Antibody variants against the Papyrusvirus minor tail protein

The surface to be covered on the Papyrusvirus minor tail protein is a patchwork of loops, strands and helices. The binder is an antibody Fv, made of VH and VL domains. All structures and outcomes here are computed predictions, and none has been checked by experiment.

Target sequence: MPKRRVTTAKQRAASKRNLEKARKAKRKGMPEGKMVTRYRHLPEAYGKDVDKTGVFRPNGSNKIHLTNKAKGSLARMLVVGDAATFAVRVNRHKLRKDPTPLSDKGEKWSWVRPKDLAGVKIRRAR

Starting design: VH: QVQLVQSGAEVKKPGASVKVSCKASGYTFDDANDNWVRQAPGQGLEWMGEIDFDGDTKYYDEKFQGRVTMTRDTSISTAYMELSRLRSDDTAVYYCARAISINDIDTYYWGQGTTVTVSS VL: DIQMTQSPSFLSASVGDRVTITCRASQSVYDELAWYQQKPEKAPKRLIYKASNLDSGVPSRFSGSGSGTEFTLTISSLQPEDFATYYCQQLFNQPITFGQGTKLEIK

In silico complex, binder last:
Amino acid sequence: MPKRRVTTAKQRAASKRNLEKARKAKRKGMPEGKMVTRYRHLPEAYGKDVDKTGVFRPNGSNKIHLTNKAKGSLARMLVVGDAATFAVRVNRHKLRKDPTPLSDKGEKWSWVRPKDLAGVKIRRAR
Amino acid sequence: QVQLVQSGAEVKKPGASVKVSCKASGYTFDDANDNWVRQAPGQGLEWMGEIDFDGDTKYYDEKFQGRVTMTRDTSISTAYMELSRLRSDDTAVYYCARAISINDIDTYYWGQGTTVTVSS
Amino acid sequence: DIQMTQSPSFLSASVGDRVTITCRASQSVYDELAWYQQKPEKAPKRLIYKASNLDSGVPSRFSGSGSGTEFTLTISSLQPEDFATYYCQQLFNQPITFGQGTKLEIK
Repeated sequence: MPKRRVTTAKQRAASKRNLEKARKAKRKGMPEGKMVTRYRHLPEAYGKDVDKTGVFRPNGSNKIHLTNKAKGSLARMLVVGDAATFAVRVNRHKLRKDPTPLSDKGEKWSWVRPKDLAGVKIRRAR
Repeated sequence: QVQLVQSGAEVKKPGASVKVSCKASGYTFDDANDNWVRQAPGQGLEWMGEIDFDGDTKYYDEKFQGRVTMTRDTSISTAYMELSRLRSDDTAVYYCARAISINDIDTYYWGQGTTVTVSS
Repeated sequence: DIQMTQSPSFLSASVGDRVTITCRASQSVYDELAWYQQKPEKAPKRLIYKASNLDSGVPSRFSGSGSGTEFTLTISSLQPEDFATYYCQQLFNQPITFGQGTKLEIK
């Protein structure tokens, strides 16, 4: 069943584009081990800012929180008002575990620094 | 339960420096940011700056640039704020506040405050 | 920097009164606003996060509303323990800034 997959040294784009779709047509089903898809759930007003700017705005602690779930996400349920969901491909070694005791079954909460997303393509998840 | 315990009150003369410590105990997050907030007598809360979890990323309010240094020693769960070239208007209670972020919600755990009095 | 302006700076009220404190941001902070209560000689205590969410253990007589640049904290029926100074805090952008405070005293 099919699914969807982001420049300078400081703004390193993830070296592996999910656009391996052109190259992956005949490859084995084994996933690329380093790059993973993560999601950010935001109020729609923030989502419109992301559409315009192409970047996530970090919180006051300079963190960008991500989860592994697009649908059925507790993180999405905590968004006040209408929610927008975005997807990014990130190097899993940049993910820091969210220290929350609120972890839900099957949802991995993590965060990255803004610099870890420099040059990474951000797209709305359907 | 996070508990932040700060060093004791200090009396300083103008021109001196003060270094306030803030030790965390109980459950602590390795990725928490330490913030410093002060409050002059009868005045409001004033954010001074923060040191990120990695100890290398620091953000100081413009008012304190060049006079404040924030450091941390993770081996003893302690953060430090040093303010130099003290003036009488630096008399205040200095709070450390450890920020723990969960899905863009920052929760601050506050120390008890450290009174610094600057007088001739 | 984002300036946070509270109104009023000082408020005198009686037990049982409904009081409203406002906070205005110099630019949009979306819903990244918290309300704090501070009593003399104590560290601030958070009441409201994300503009309208009650923190754990905070009585239901406290409520927050607003988004963007205008926010309110409401106490529906003032109790003796509510006489304190109240601060708003924006967490949208650094430097993190507080309103100047609203001192709520017994009439």

Numbering runs sequentially along each chain rather than by an antibody scheme. Binder residues are marked VH or VL, and all others are the target's. Each mutant is built on the best design so far, the current lead, and compared with it.

Mutant 1. Problem: What follows from swapping VH Asn103 to Pro and VH Asp104 to Gly? Solution: Computed binding goes down, and the start remains the current lead. Proline restricts the CDR-H3 backbone while glycine loosens it, but neither design docks reliably enough for contacts to explain the result.

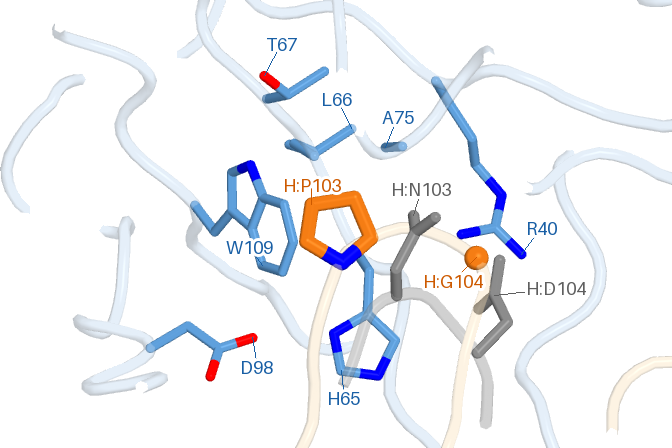
VH Asn103 to Pro and VH Asp104 to Gly near Arg40, His65 and Trp109, with old side chains gray, new ones orange and target residues blue. The close-ups each come from a single predicted structure, whose polar contacts are dashed; only those that persist from model to model count as bonds in the text.

Mutant 2. Problem: How do VH Ser101 to His and VH Asp104 to Thr fare? Solution: The pair underperforms in silico and is dropped. CDR-H3 gains a ring and loses a charge, though its placement stays too uncertain to say which matters.

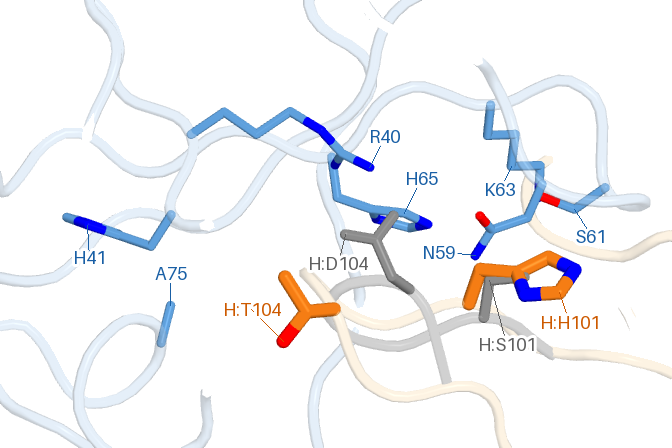
VH Ser101 to His and VH Asp104 to Thr near Arg40, Asn59 and His65.

Mutant 3. Problem: What about VH Ser101 to Asn alone? Solution: It is predicted to be harmful, so serine stays. The position may have little room for a larger side chain, although there are no dependable contacts to confirm this.

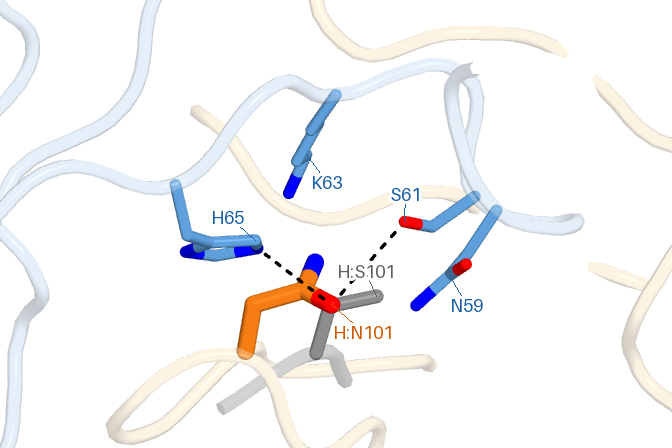
VH Ser101 to Asn near Asn59, Ser61, Lys63 and His65.

Mutant 4. Problem: What do VH Ser101 to Thr and VH Ile102 to Val do? Solution: They give a predicted loss, and the start stands. One adds a methyl group to CDR-H3 and the other removes one; without a settled pose, the cause is unclear.

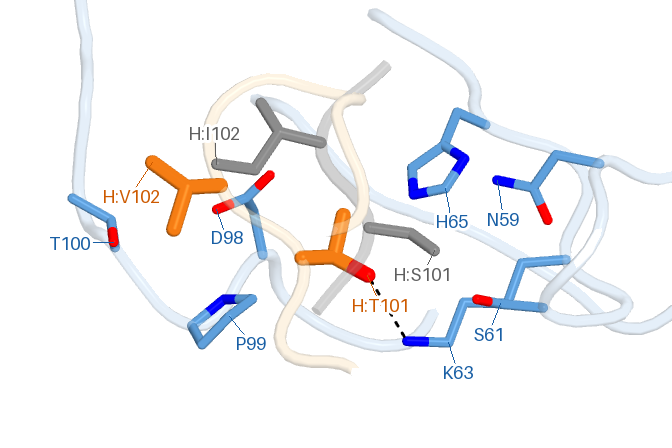
VH Ser101 to Thr and VH Ile102 to Val near His65, Pro99 and Thr100.

Mutant 5. Problem: What happens with VL Asp31 to Asn and VL Asn53 to Ile? Solution: Computed binding goes up, and both swaps enter the current lead. The Fv now takes a credible pose, in which VL Asn31 of CDR-L1 grazes Pro43 and VL Ile53 of CDR-L2 has no consistent partner. Such sparse contacts do not explain the gain or assign it to either swap.

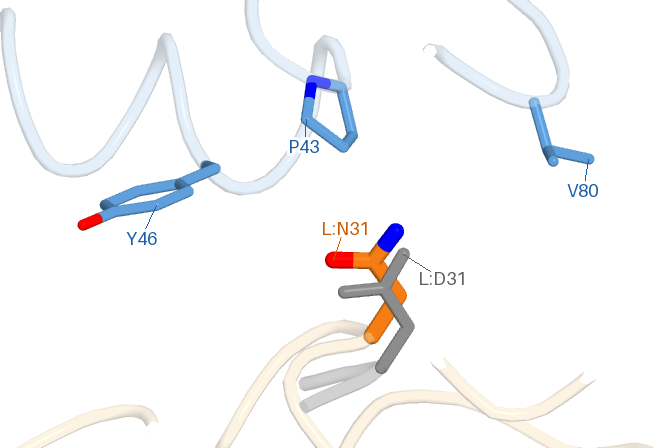
VL Asp31 to Asn near Pro43, Tyr46 and Val80.

Mutant 6. Problem: How does the Fv respond to VH Ile102 to Phe and VH Tyr108 to Asp? Solution: The predicted loss is large, and neither is kept. In the current lead, VH Ile102 rests against Thr100 and VH Tyr108 brushes Gly60; the mutant cannot be placed reliably. Crowding by the new phenyl ring or removal of the tyrosine could each upset CDR-H3.

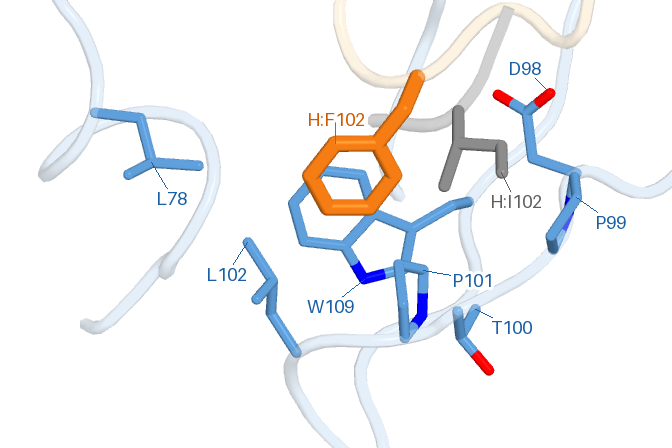
VH Ile102 to Phe near Pro99, Thr100 and Trp109.

Mutant 7. Problem: What comes of VH Asp106 to Gly with VL Ile96 to Ala? Solution: Computed binding falls sharply, so the current lead holds. There, VH Asp106 hydrogen-bonds to the Asn59–Gly60–Ser61 loop, and VL Ile96 of CDR-L3 just reaches Gly60. Trimming both may leave that loop unsupported, and the pose becomes uncertain.

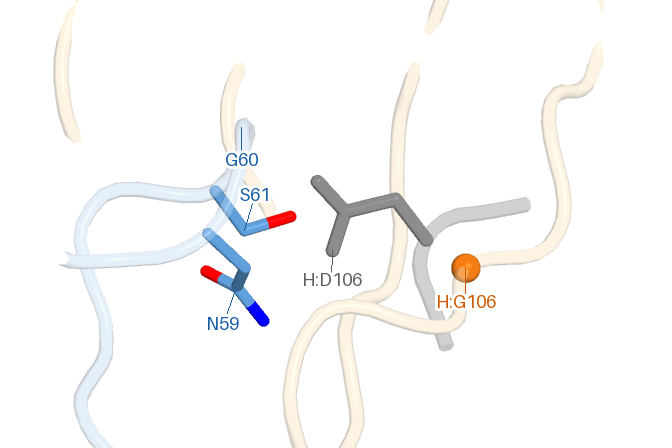
VH Asp106 to Gly near Asn59, Gly60 and Ser61, with the mutant laid onto the earlier pose.

Mutant 8. Problem: And VH Asp104 to Glu with VL Phe92 to His? Solution: This mutant badly underperforms in silico and is set aside. Beforehand, VH Asp104 forms a salt bridge with Arg40 and lies against His65, while VL Phe92 meets Tyr46 and Arg57. Afterward no trustworthy pose remains, perhaps because the acid is too long or the ring too polar.

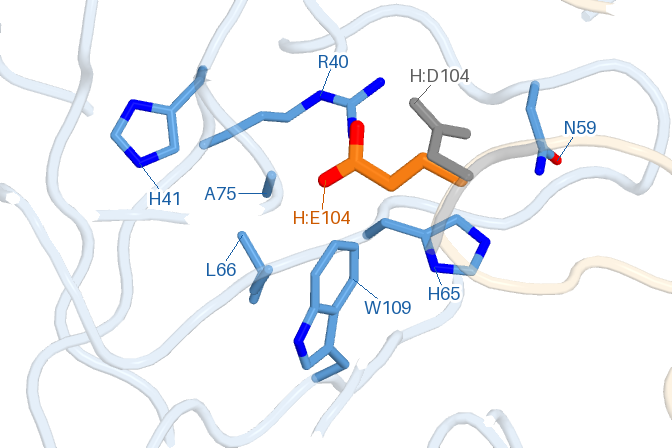
VH Asp104 to Glu near Arg40, Asn59 and His65.

Mutant 9. Problem: What is the effect of VH Glu50 to Leu and VH Asp106 to Val? Solution: A predicted gain makes this the current lead. VH Val106 gives up the aspartate's hydrogen bonds and sits against Ser61, while VH Leu50 in CDR-H2 skims Gly60 as the glutamate does. Elsewhere, VH Phe53 meets Arg96, VL Gln94 bonds to the Asn59 backbone and VL Ile96 closes on Gly60, though VH Ser101 loses its bond to Asn59. Burying less charge may help, but the swaps are not tested separately.

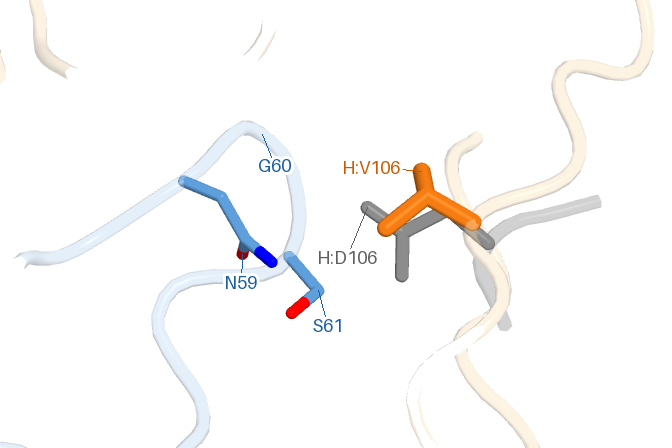
VH Asp106 to Val near Asn59, Gly60 and Ser61.

Mutant 10. Problem: Where do VH Phe29 to Ile and VH Ser101 to Thr take the design? Solution: Computed binding drops, and both are discarded. VH Ile29 in CDR-H1 loses a faint contact with Pro99. VH Thr101 hydrogen-bonds to Ser61 and only leans on His65, the serine's bonding partner, while VH Asp52 loses its bond to Asn62. The extra methyl may redirect the hydroxyl.

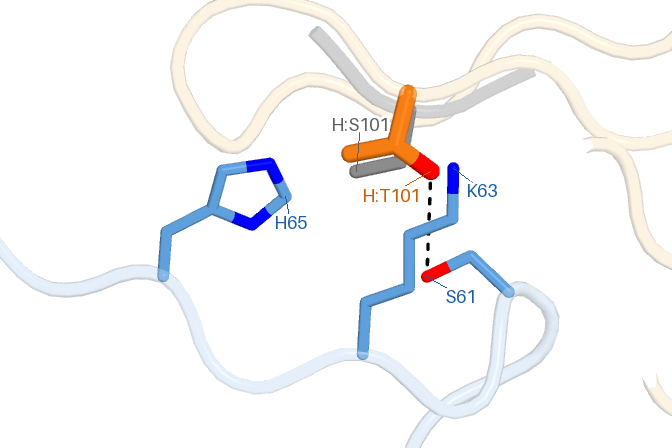
VH Ser101 to Thr near Ser61, Lys63 and His65.

Mutant 11. Problem: What does VH Asn103 to Ala do by itself? Solution: It outperforms the current lead in silico and is carried forward. The backbone bond to Asp98 and packing against Trp109 persist, so the amide appears dispensable. VH Ser101 and VH Asp104 gain bonds to Asn59, and the latter's backbone bonds to His65, although the three contacts gained elsewhere in mutant 9 fade. The smaller residue probably lets CDR-H3 seat better.

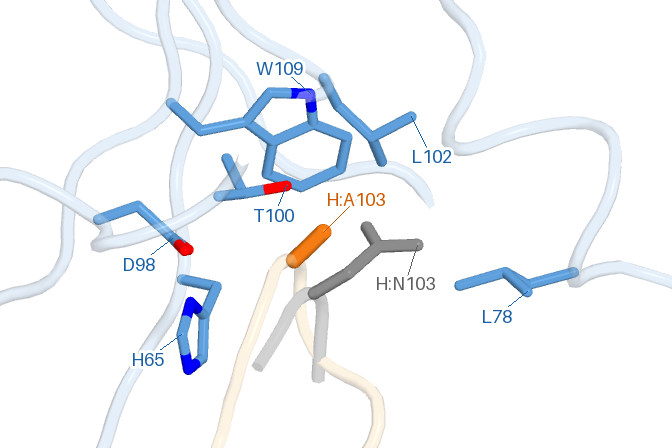
VH Asn103 to Ala near Asp98, Thr100 and Trp109.

Mutant 12. Problem: What results from VH Leu50 to Glu, a reversion, together with VH Thr57 to Glu? Solution: The pair is predicted to be helpful and joins the current lead. VH Glu50 lightly touches Gly60, where the leucine by now has no lasting contact, and VH position 57 has none before or after. Contacts explain little, though two more acids in CDR-H2 may suit this positively charged target.

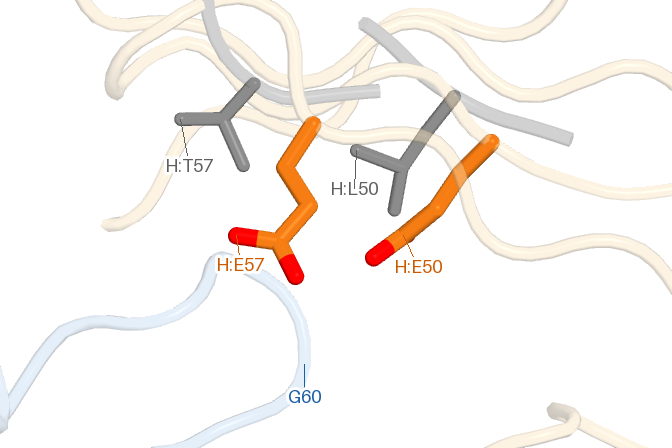
VH Thr57 to Glu and VH Leu50 to Glu, shown with Gly60.

Mutant 13. Problem: How about VH Ser101 to Leu with VH Val106 to His? Solution: A large predicted loss rules them out. VH Leu101 touches His65 but cannot make serine's bonds to it or Asn59. VH His106 bonds to Ser61, yet keeps only Asn59 of valine's three packing partners. The Fv shifts, possibly from added bulk, gaining contacts with Pro99 and Asp49 but losing others with Asn62, Thr100 and Lys115.

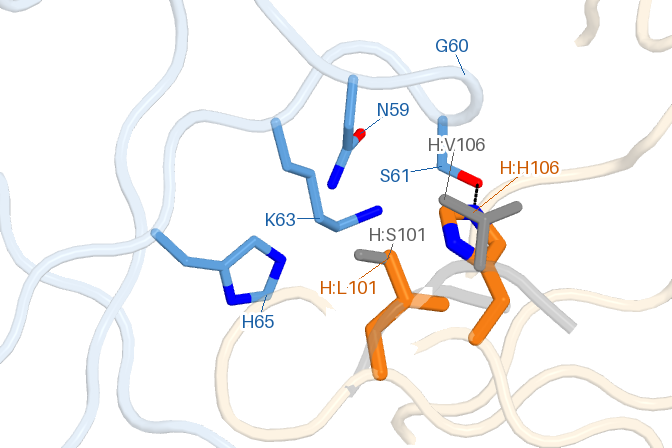
VH Ser101 to Leu and VH Val106 to His near Asn59, Ser61 and His65.

Mutant 14. Problem: What if the only swap is VH Asp104 to Gly? Solution: Computed binding goes down steeply, and aspartate stays. The Arg40 salt bridge and the bonds to Asn59 and His65 vanish, leaving a glancing touch on His65. The pose moves, and a new salt bridge from VH Asp31 to Lys63 evidently cannot compensate. This single swap suggests that VH Asp104 is an anchor.

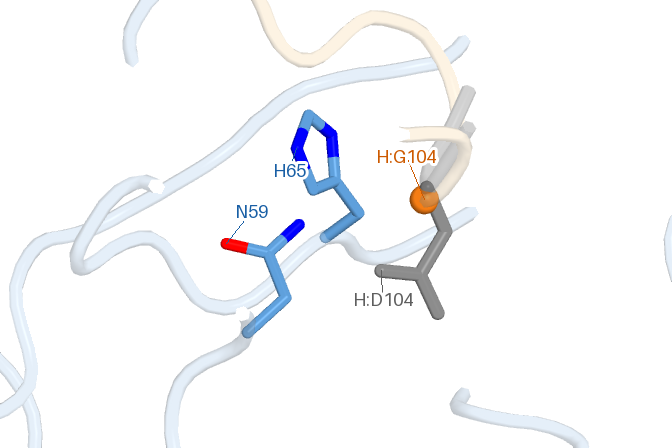
VH Asp104 to Gly near Asn59 and His65, with the old binder laid onto the new pose.

Mutant 15. Problem: How do VH Asp54 to Glu and VL Lys50 to Phe compare with the current lead? Solution: They are predicted to be very harmful and are not kept. VH Glu54 retains the salt bridges to Arg113 and Lys115, and VL Phe50 meets Leu78 more fully than lysine does, so local contacts do not explain the loss. The cause may be a shift in pose, which separates VH Val106 from Ser61 and trades the backbone bond from VH Asp31 to Lys63 for a salt bridge.

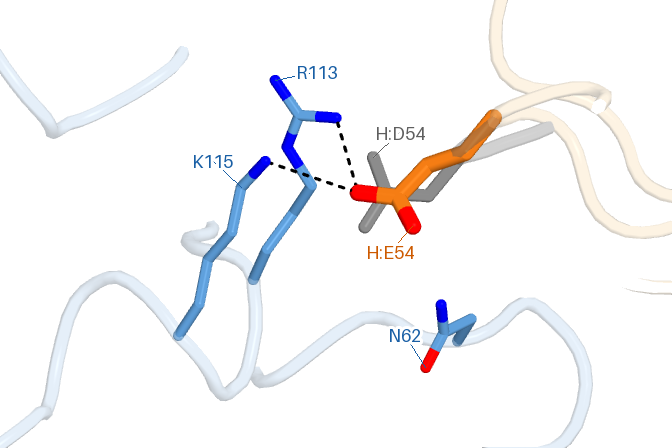
VH Asp54 to Glu near Asn62, Arg113 and Lys115, with the old binder laid onto the new pose.

Mutant 16. Problem: What follows from VH Ile100 to His and VH Val106 to Ser? Solution: The mutant underperforms by a wide margin in silico and is dropped. VH His100 grazes Ser61 and Lys63, where isoleucine has no stable contact. VH Ser106 scarcely reaches Asn59, whereas valine covers Asn59 through Ser61, and the Fv moves. Lost packing is a plausible cause, though the histidine may contribute.

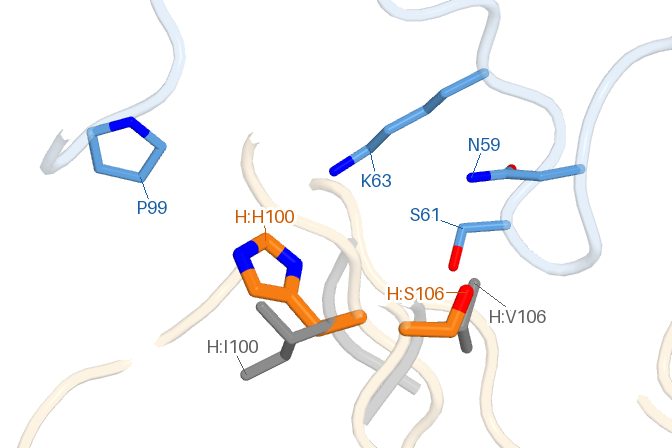
VH Val106 to Ser and VH Ile100 to His near Asn59, Ser61 and Lys63, with the old binder laid onto the new pose.

Mutant 17. Problem: What do VH Phe53 to Gln and VH Ile105 to Val bring? Solution: They bring a predicted loss, leaving the current lead unchanged. VH Phe53 lies against Asn62, Lys63, Trp111 and Arg113; glutamine keeps the Trp111 contact and bonds to Lys63. VH Val105 still meets Leu78. The pose shifts, and new polar contacts with Ser61, Lys63 and Arg96 replace those with Asn62 and Lys115. The broad ring may fit this patch better than an amide.

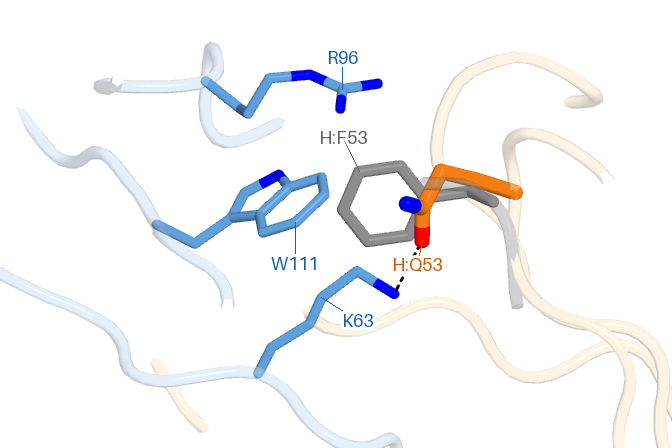
VH Phe53 to Gln near Lys63, Arg96 and Trp111, with the old binder laid onto the new pose.

The best design overall is mutant 12, which far outperforms the start in silico and has a confidently predicted interface. It carries VH Thr57 to Glu, VH Asn103 to Ala, VH Asp106 to Val, VL Asp31 to Asn and VL Asn53 to Ile.

Final design: VH: QVQLVQSGAEVKKPGASVKVSCKASGYTFDDANDNWVRQAPGQGLEWMGEIDFDGDEKYYDEKFQGRVTMTRDTSISTAYMELSRLRSDDTAVYYCARAISIADIVTYYWGQGTTVTVSS VL: DIQMTQSPSFLSASVGDRVTITCRASQSVYNELAWYQQKPEKAPKRLIYKASILDSGVPSRFSGSGSGTEFTLTISSLQPEDFATYYCQQLFNQPITFGQGTKLEIK

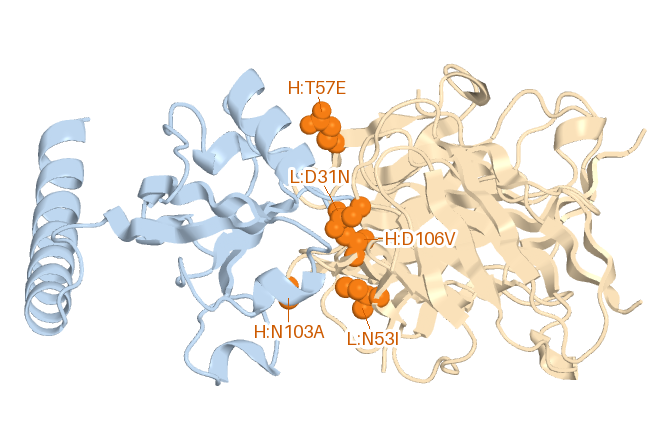
The whole final complex, with the target pale blue, the binder pale orange and side chains that differ from the start as orange spheres.

What, then, does this target want? The predictions favor an interface centered on CDR-H3: a small hydroxyl at VH Ser101 for Asn59 and His65, a compact VH Ala103 against Trp109, and a short acid at VH Asp104 for Arg40. Around these, aliphatic VH Ile102, VH Ile105 and VH Val106 cover Pro99 and Thr100, Leu78, and the Asn59 loop respectively.

In CDR-H2, they favor aromatic VH Phe53 against Trp111 and acidic VH Asp54 beside Arg113 and Lys115. The rings of VL Tyr30 and VL Phe92 meet Tyr46, while neutral VL Asn31 bonds to the Leu78 backbone and VL Ile53 rests against that residue.

Only VH positions 101, 103 and 104 are tested by single swaps, so the other preferences are less certain. The predictions argue against enlarging VH Ser101, removing the acid of VH Asp104, or assuming that glutamate can stand in for aspartate at a salt bridge.